The target was an Rrf2 family transcriptional regulator from Candidatus Wirthbacteria, or possibly one domain of it. The site was a largely hydrophobic surface formed by helices and loops from both ends of the chain.

Target sequence: MKLTTEEGYALRAMVFLAKQTEEDHAFSLTEIAKVEKLPLHFLEQIFIKLRRQELVISLRGALGGYRLSRPAELISAFDVMQAVGDTVSLLDCNRDFCPQGDCSMSPFLLKLQHTITTTLQGTSLHALANPTL

The starting design was a 66-residue minibinder with two helices: GRRRSRRSRRSRRERRKFIRYLRKIIRFLEDLFDFASKNGEDITNNPWAELRQAYREVKSILKKLQ

Predicted structure:
Amino acid sequence: MKLTTEEGYALRAMVFLAKQTEEDHAFSLTEIAKVEKLPLHFLEQIFIKLRRQELVISLRGALGGYRLSRPAELISAFDVMQAVGDTVSLLDCNRDFCPQGDCSMSPFLLKLQHTITTTLQGTSLHALANPTL
Amino acid sequence: GRRRSRRSRRSRRERRKFIRYLRKIIRFLEDLFDFASKNGEDITNNPWAELRQAYREVKSILKKLQ
Repeated sequence: MKLTTEEGYALRAMVFLAKQTEEDHAFSLTEIAKVEKLPLHFLEQIFIKLRRQELVISLRGALGGYRLSRPAELISAFDVMQAVGDTVSLLDCNRDFCPQGDCSMSPFLLKLQHTITTTLQGTSLHALANPTL
Repeated sequence: GRRRSRRSRRSRRERRKFIRYLRKIIRFLEDLFDFASKNGEDITNNPWAELRQAYREVKSILKKLQ
């Protein structure tokens, strides 16, 4: 995966949860790992971060596991990637990346960064789970 | 001269850093388009269309720098 491993795995796991139509049902990390063929150890680390950012909630007991904290339409791909990865740092343009100290590329890189951020913020988990025809 | 050589080495190092940065952006965008496409997003419409145009521009810039 050319995204960071955590970002890619987090997006896949969250889209899986967004595809589930049964309200109040939670999915264990073992179930998610099996269906999405993801390493369980990575999911454990990822879901700590997702829960910390309140994108998922955990439930205990026999019906324990994770579900989305709010409707999938209210969680963006950007929210997920920001919670688990360092996408903002990767996309940041700073003076250290200007080849000759010249800022001639800065407007282009700033526009690129804005376009990436806007696209991801405008892409909900609902949209990713329910493709349009 | 010696001053030209020193500036030339710094300029090449900064250029290499920038090339690596552009390559990381290109890889990230390719992964993002692949993920979106596999999940049924229509990447020919906005806002994806604007991002695809930016991607082509980054590739063009990288080609000129190499």

All structures and outcomes described here were computed, with each predicted complex assessed at its interface, and none was measured. Each candidate was derived from and compared with the current lead, initially the starting design. Substitutions always refer to the binder.

## Candidate 1

The first candidate combined Y21F, F35H and N39M. Tyr21 had hydrogen-bonded to the backbone of target Asp92 and lain against Phe97 and Leu109. Phe35 had touched target Leu11, Arg12 and Leu128, and Asn39 also met Leu128. With these substitutions, predicted binding weakened sharply. No reliable pose emerged, though losing the tyrosine hydroxyl and adding polarity at position 35 were plausible causes.

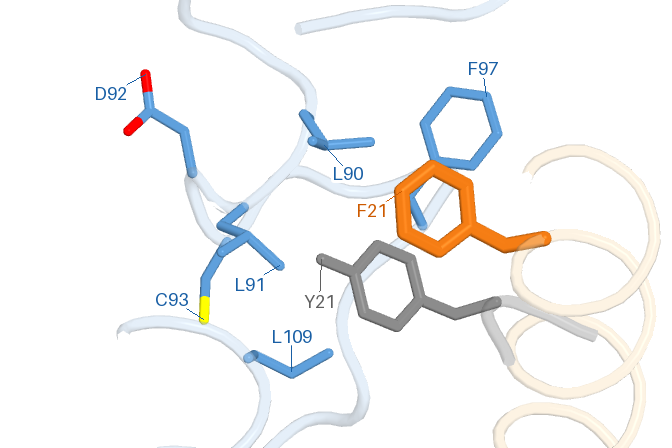
Y21F near target Asp92, Phe97 and Leu109, with the old side chain gray, the new one orange and target residues blue. Each close-up shows one of several predicted models, with close polar atoms joined by dashes; some don't hold up in repeat predictions, and the text doesn't count them.

## Candidate 2

Y21N, E30Q, P47S and W48H altered both helices. Besides Tyr21, they replaced Glu30, which had no steady contact, and Pro47 and Trp48, which rested on target Thr119, the tryptophan also reaching Thr123. This binder was predicted to bind far more weakly than the current lead. Its placement was uncertain, perhaps because two large aromatic side chains had become smaller and more polar.

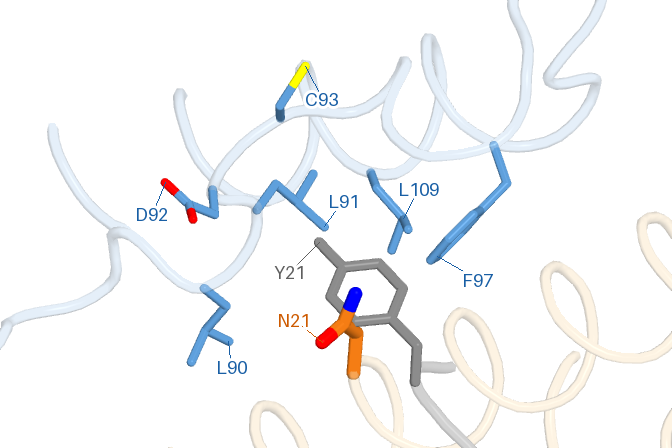
Y21N near target Asp92, Phe97 and Leu109.

## Candidate 3

K17Q, E30I, E50L and L51V came next. Lys17 had grazed target Phe97 and Glu50 target Thr115, Glu30 lay free, and Leu51 covered target Thr115, Ile116 and Thr119. Modelled association was disfavored relative to the current lead. Although Gln17 settled against Phe97, Val51 retained only Thr119, suggesting that valine was too short for this patch.

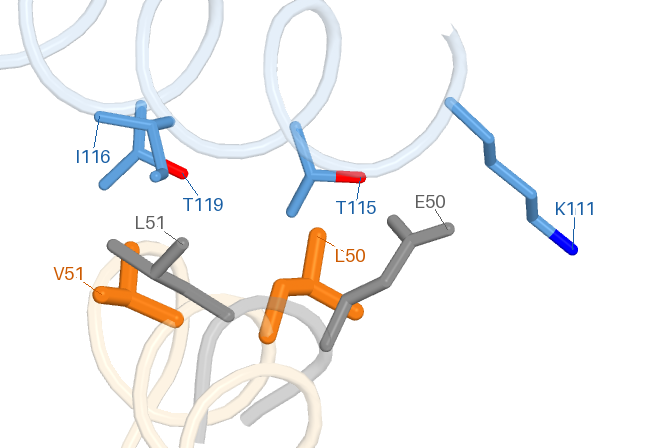
L51V and E50L near target Thr115, Ile116 and Thr119.

## Candidate 4

This candidate carried R3I, E14Q, N39F and E41M. Arg3 had made no steady contact, Glu14 had touched target Pro99, and Asn39 and Glu41 had both met target Leu128. Predicted binding improved greatly, and this became the current lead. Phe39 spread across target Arg12, Val15 and Leu128, Met41 covered Ala127 and Leu128, and binder Trp48 gained a hydrogen bond to target Thr123. Ile3 and Gln14 lay free, so the likeliest explanation was that hydrophobic side chains had replaced polar ones against a nonpolar patch.

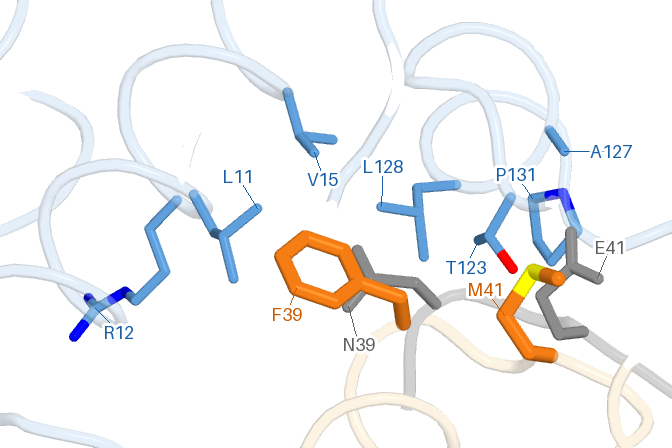
N39F and E41M near target Arg12, Val15, Ala127 and Leu128.

## Candidate 5

Q14R, M41I and E50H replaced the free Gln14, Met41 beside target Ala127 and Leu128, and Glu50 at the edge of target Thr115. This binder was expected to bind about as strongly as the current lead, which was retained. Arg14 reached the target loop from Asp96 to Pro99, while Ile41 lost Ala127, and these changes may have offset each other.

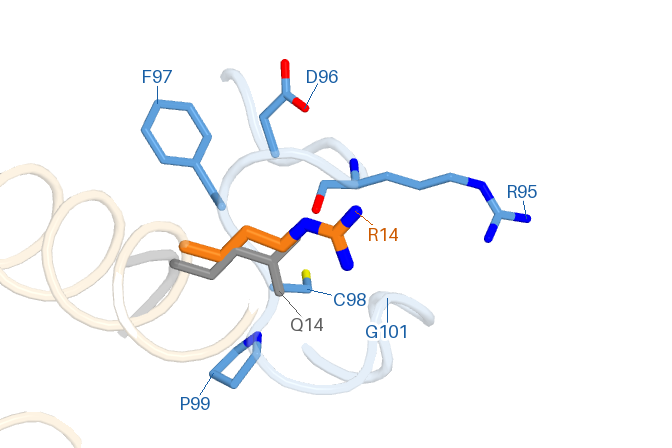
Q14R near target Asp96, Phe97, Cys98 and Pro99.

## Candidate 6

L32M and F35R changed Leu32, which had touched target Leu120, and Phe35, now against target Leu3 and Leu11. Computed association was strongly disfavored. Met32 preserved its contact, but Arg35 lost Leu11. A charged group was probably a poor match for these leucines.

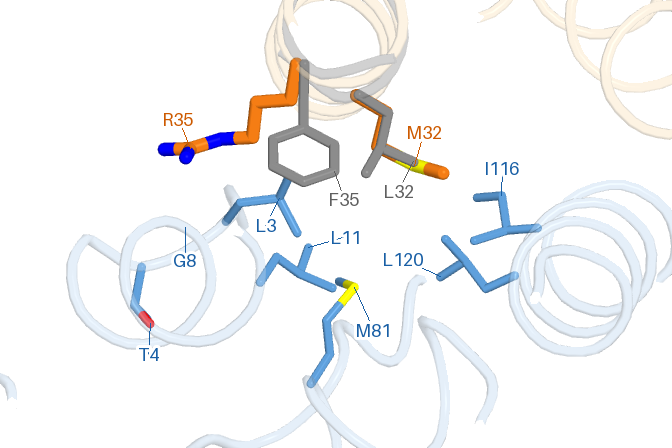
F35R and L32M near target Leu3, Leu11 and Leu120.

## Candidate 7

D31V, W48N and E50S were introduced together. Asp31 had touched target Leu3, Trp48 had engaged target Thr119 and Thr123, and Glu50 had brushed Thr115. Predicted binding weakened greatly. Val31 merely skimmed target Gly8, Asn48 and Ser50 made no steady contact, and the first helix lost contacts with target Met1 and Lys2. Removing the tryptophan's broad surface and hydrogen bond probably contributed.

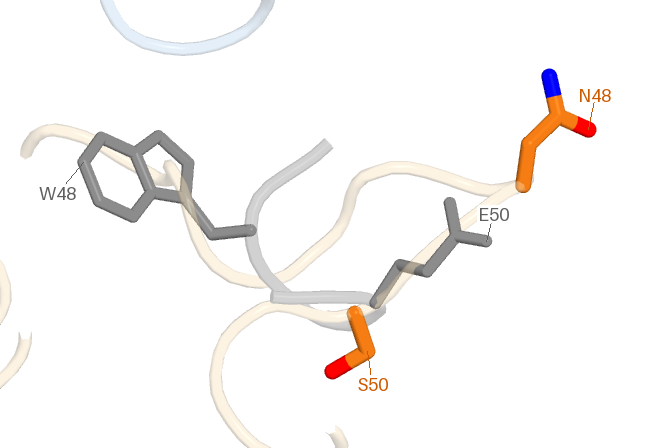
W48N and E50S, with the old binder laid onto the new pose and no target residue close enough to be drawn.

## Candidate 8

K17Y, I25E and M41L affected the free Lys17, Ile25 against target Met1 and Leu112, and Met41 against target Ala127 and Leu128. This binder was predicted to bind about as strongly as the current lead and was not carried forward. Tyr17 met target Phe97, and Leu41 added target Pro131. Glu25 kept Leu112 and hydrogen-bonded to the Met1 backbone, which may have compensated for placing a charge there.

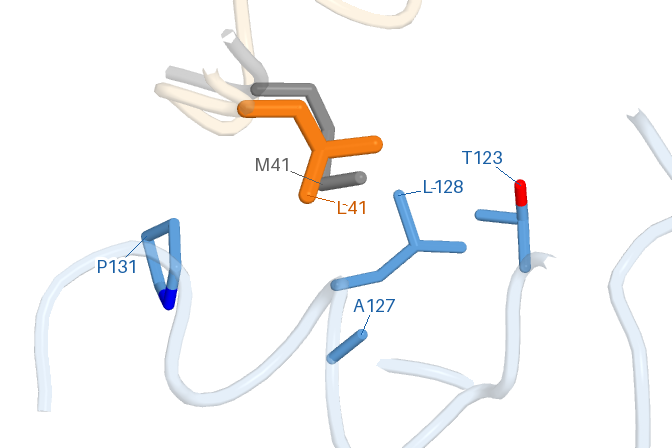
M41L near target Ala127, Leu128 and Pro131.

## Candidate 9

Q14G, F35H and L51I replaced the free Gln14, Phe35 on target Leu3 and Leu11, and Leu51 on target Thr115, Ile116 and Thr119. Modelled association fell far below that of the current lead. Ile51 kept its partners, but His35 exchanged both leucines for target Gly8, and binder Pro47 and Trp48 lost their hydrogen bonds to the target. Polarity at position 35 was again suspect, although glycine could also have destabilized the helix.

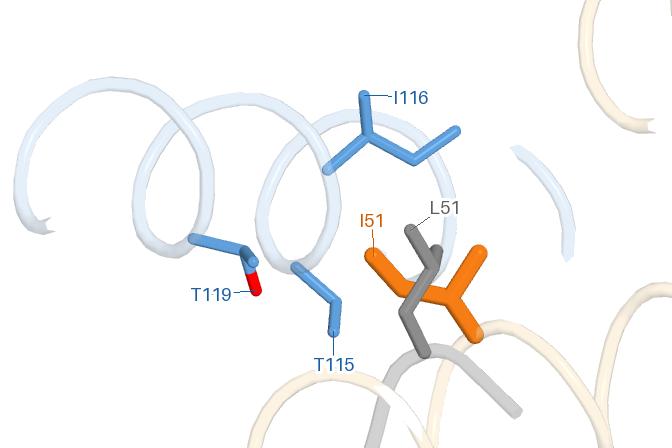
L51I near target Thr115, Ile116 and Thr119.

## Candidate 10

This candidate combined I25Q, F28I, W48N and I61N. On the target, Ile25 had touched Met1 and Leu112; Phe28, the first three residues, Leu90 and Ile116; Trp48, Thr119 and Thr123; and Ile61, Met105 and Phe108. Predicted binding weakened severely. No dependable complex was obtained, presumably because so much nonpolar surface was removed at once.

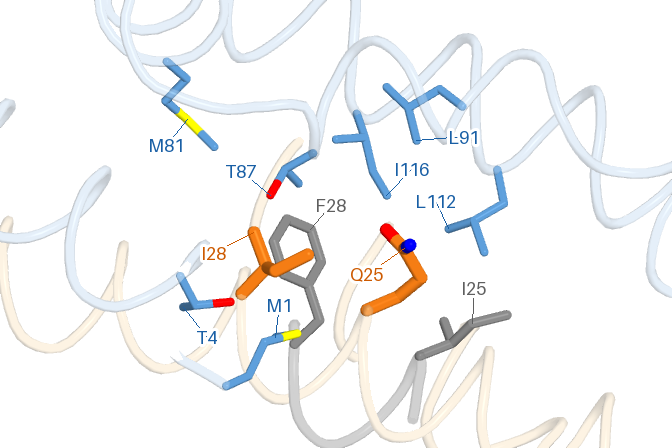
F28I and I25Q near target Met1, Leu112 and Ile116.

## Candidate 11

Y21M, P47N and W48S changed Tyr21, which lay against target Met1, Phe97 and Leu109, along with the start of the second helix. There, Pro47 had touched target Thr119 and Gly122, its backbone hydrogen-bonding to Thr119, and Trp48 had engaged Thr119 and Thr123. This binder was expected to bind much more weakly than the current lead. Met21 exchanged Met1 for target Cys93, Asn47 kept only a nonbonded contact with Thr119, and Ser48 disengaged. Weakened anchoring of the second helix was a likely cause.

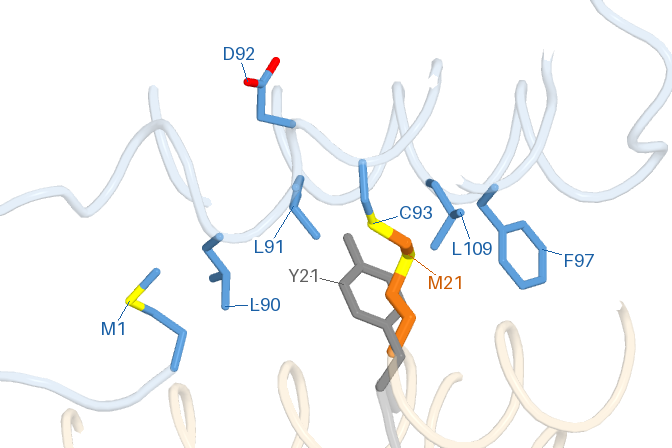
Y21M near target Met1, Cys93, Phe97 and Leu109.

## Candidate 12

K24E and F28Y altered Lys24, which had grazed target Met1, and Phe28, which sat among target Met1, Lys2, Leu3, Leu90 and Ile116. Computed association was favored, making this the current lead. Tyr28 kept these partners except Leu90, and Glu24 still only brushed Met1. The contacts did not explain the gain, though charge reversal near target Arg95 may have helped.

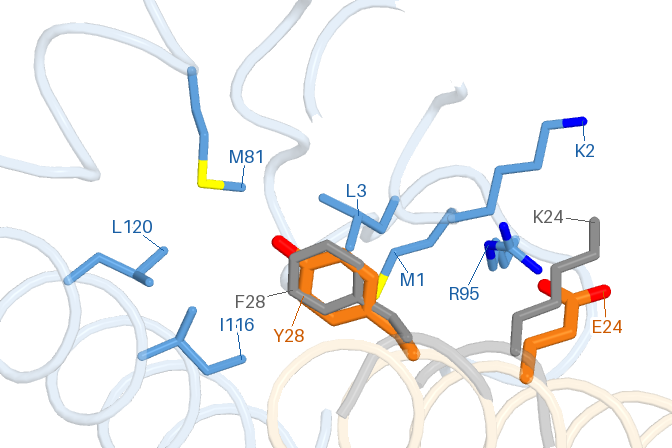
F28Y and K24E near target Met1, Leu3, Arg95 and Ile116.

## Candidate 13

E24M and V58L replaced Glu24, at the fringe of target Met1, and Val58, against target Phe108. Predicted binding held steady, and the current lead was kept. Both new residues retained the same partners, suggesting that leucine was tolerated at position 58 and that a negative charge at 24 was not essential.

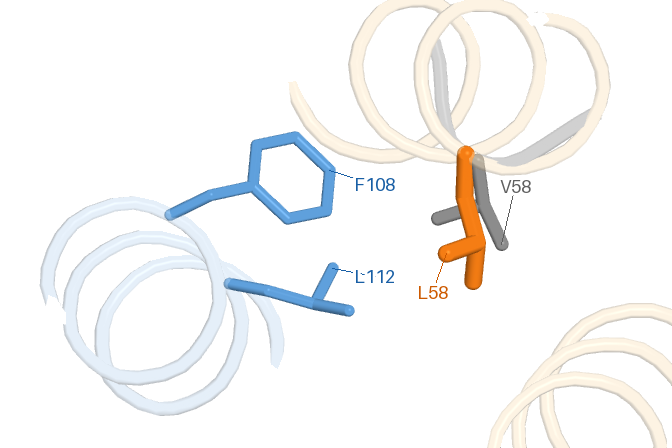
V58L near target Phe108 and Leu112.

## Candidate 14

F39Y and R52K changed Phe39, which covered target Arg12, Val15 and Leu128, and Arg52, which had no steady contact. This binder was predicted to match the current lead, which remained in place. Tyr39 lost Arg12 but kept Val15 and Leu128, so the ring's hydrophobic contacts appeared to be the important ones.

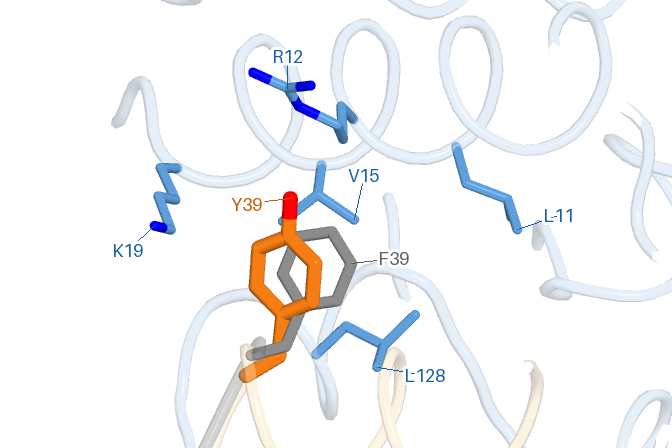
F39Y near target Arg12, Val15 and Leu128.

## Candidate 15

F39Y was next paired with M41I, at the position touching target Ala127 and Leu128. Modelled association was on par with the current lead, and neither substitution was retained. Tyr39 behaved as before and Ile41 kept both partners, while binder Lys38 approached the like-charged target Arg12. Position 41 seemed to accept several aliphatic shapes.

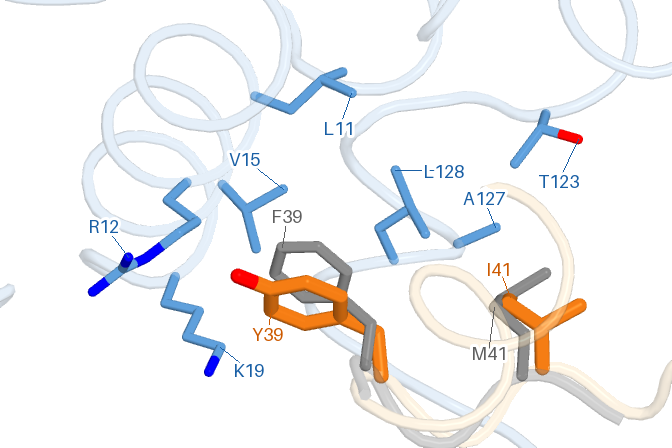
F39Y and M41I near target Val15, Ala127 and Leu128.

## Candidate 16

F35M, E50D and I61V replaced Phe35 on target Leu3 and Leu11, Glu50 on target Thr115, and Ile61 on target Met105 and Phe108. Predicted binding improved, and this became the current lead. Met35 kept both leucines, Asp50 drew back from Thr115, and Val61 kept only Phe108. Binder Phe39 gained target Leu11, and binder Val58 gained target Leu112. Flexible, nonpolar methionine may have allowed a closer fit, although its effect was not isolated.

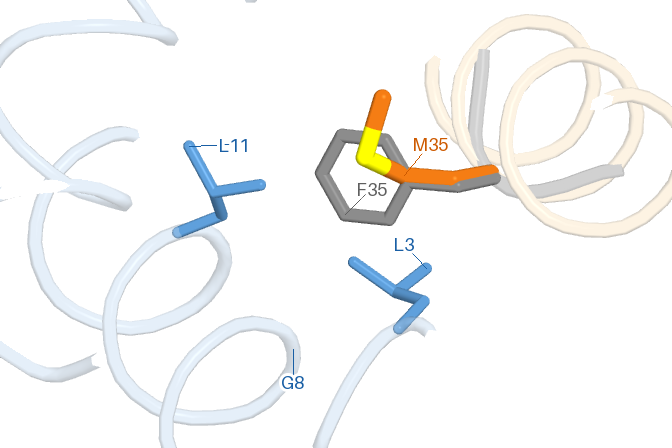
F35M near target Leu3, Gly8 and Leu11.

## Candidate 17

This candidate carried F39V, P47S and W48F. On the target, Phe39 had covered Leu11, Arg12, Val15 and Leu128; Pro47, Thr119 and Gly122; and Trp48, Thr119, Leu120 and Thr123. This binder was expected to bind far more weakly than the current lead. Val39 lost both leucines, Ser47 scarcely reached Thr119, and Phe48 touched only Thr119. The hydrogen bonds to both threonines also disappeared, suggesting that hydrophobicity could not make up for lost size and polar anchoring.

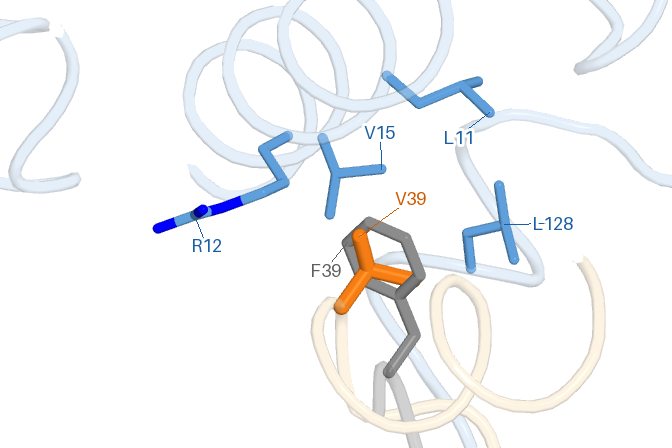
F39V near target Leu11, Arg12, Val15 and Leu128.

## Candidate 18

R6A and R7V replaced two arginines with no steady target contact. Computed association was on par with the current lead, which was kept. Neither new residue engaged the target, consistent with this end of the helix lying outside the interface.

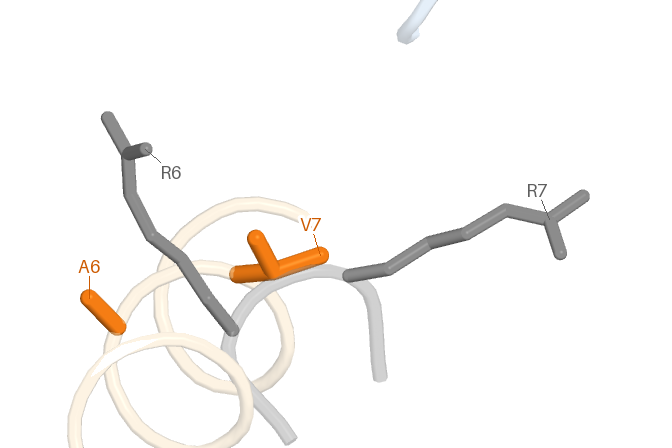
R6A and R7V, with no target residue close enough to be drawn.

## Candidate 19

G1H and K64A changed residues near the binder's termini, neither in steady contact with the target. Predicted binding held steady, and the current lead stood. Both replacements remained unengaged, which probably explained the result.

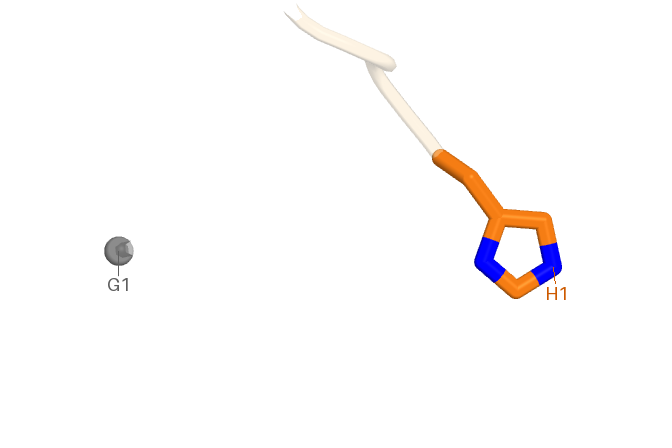
G1H, with the old binder laid onto the new pose and no target residue close enough to be drawn.

## The final design

Candidate 16 was the best overall, carrying R3I, E14Q, K24E, F28Y, F35M, N39F, E41M, E50D and I61V. It was predicted to bind far better than the starting design. Its confidently modelled interface also included salt bridges from binder Arg13 and Lys17 to target Asp96, and from binder Glu24 to target Arg95.

Final sequence: GRIRSRRSRRSRRQRRKFIRYLREIIRYLEDLFDMASKFGMDITNNPWADLRQAYREVKSVLKKLQ

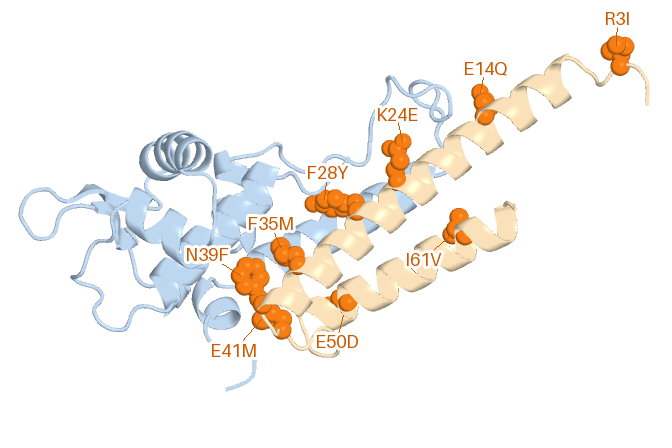
The final complex, with the target pale blue, the binder pale orange and side chains that differ from the start as orange spheres.

Since substitutions were always combined, preferences at single positions remained inferences. The predictions favored a broad hydrophobic face on the binder: Phe18 and Tyr21 against target Phe97, an aromatic at 28 beside the target's N-terminus, and methionine or phenylalanine at 35 against target Leu3 and Leu11. They also favored phenylalanine or tyrosine at 39 and an aliphatic residue at 41, both covering target Leu128. On the second helix, they favored Pro47 and Trp48 for packing and hydrogen bonding around target Thr119 and Thr123, Leu51 over target Ile116, and aliphatic residues at 58 and 61 against target Phe108.

Changes near the binder's termini made little predicted difference. The changes to avoid were those seen only in candidates with weaker predicted binding, notably histidine or arginine at 35, valine at 39, and any tested replacement of Tyr21, Pro47, Trp48 or Leu51.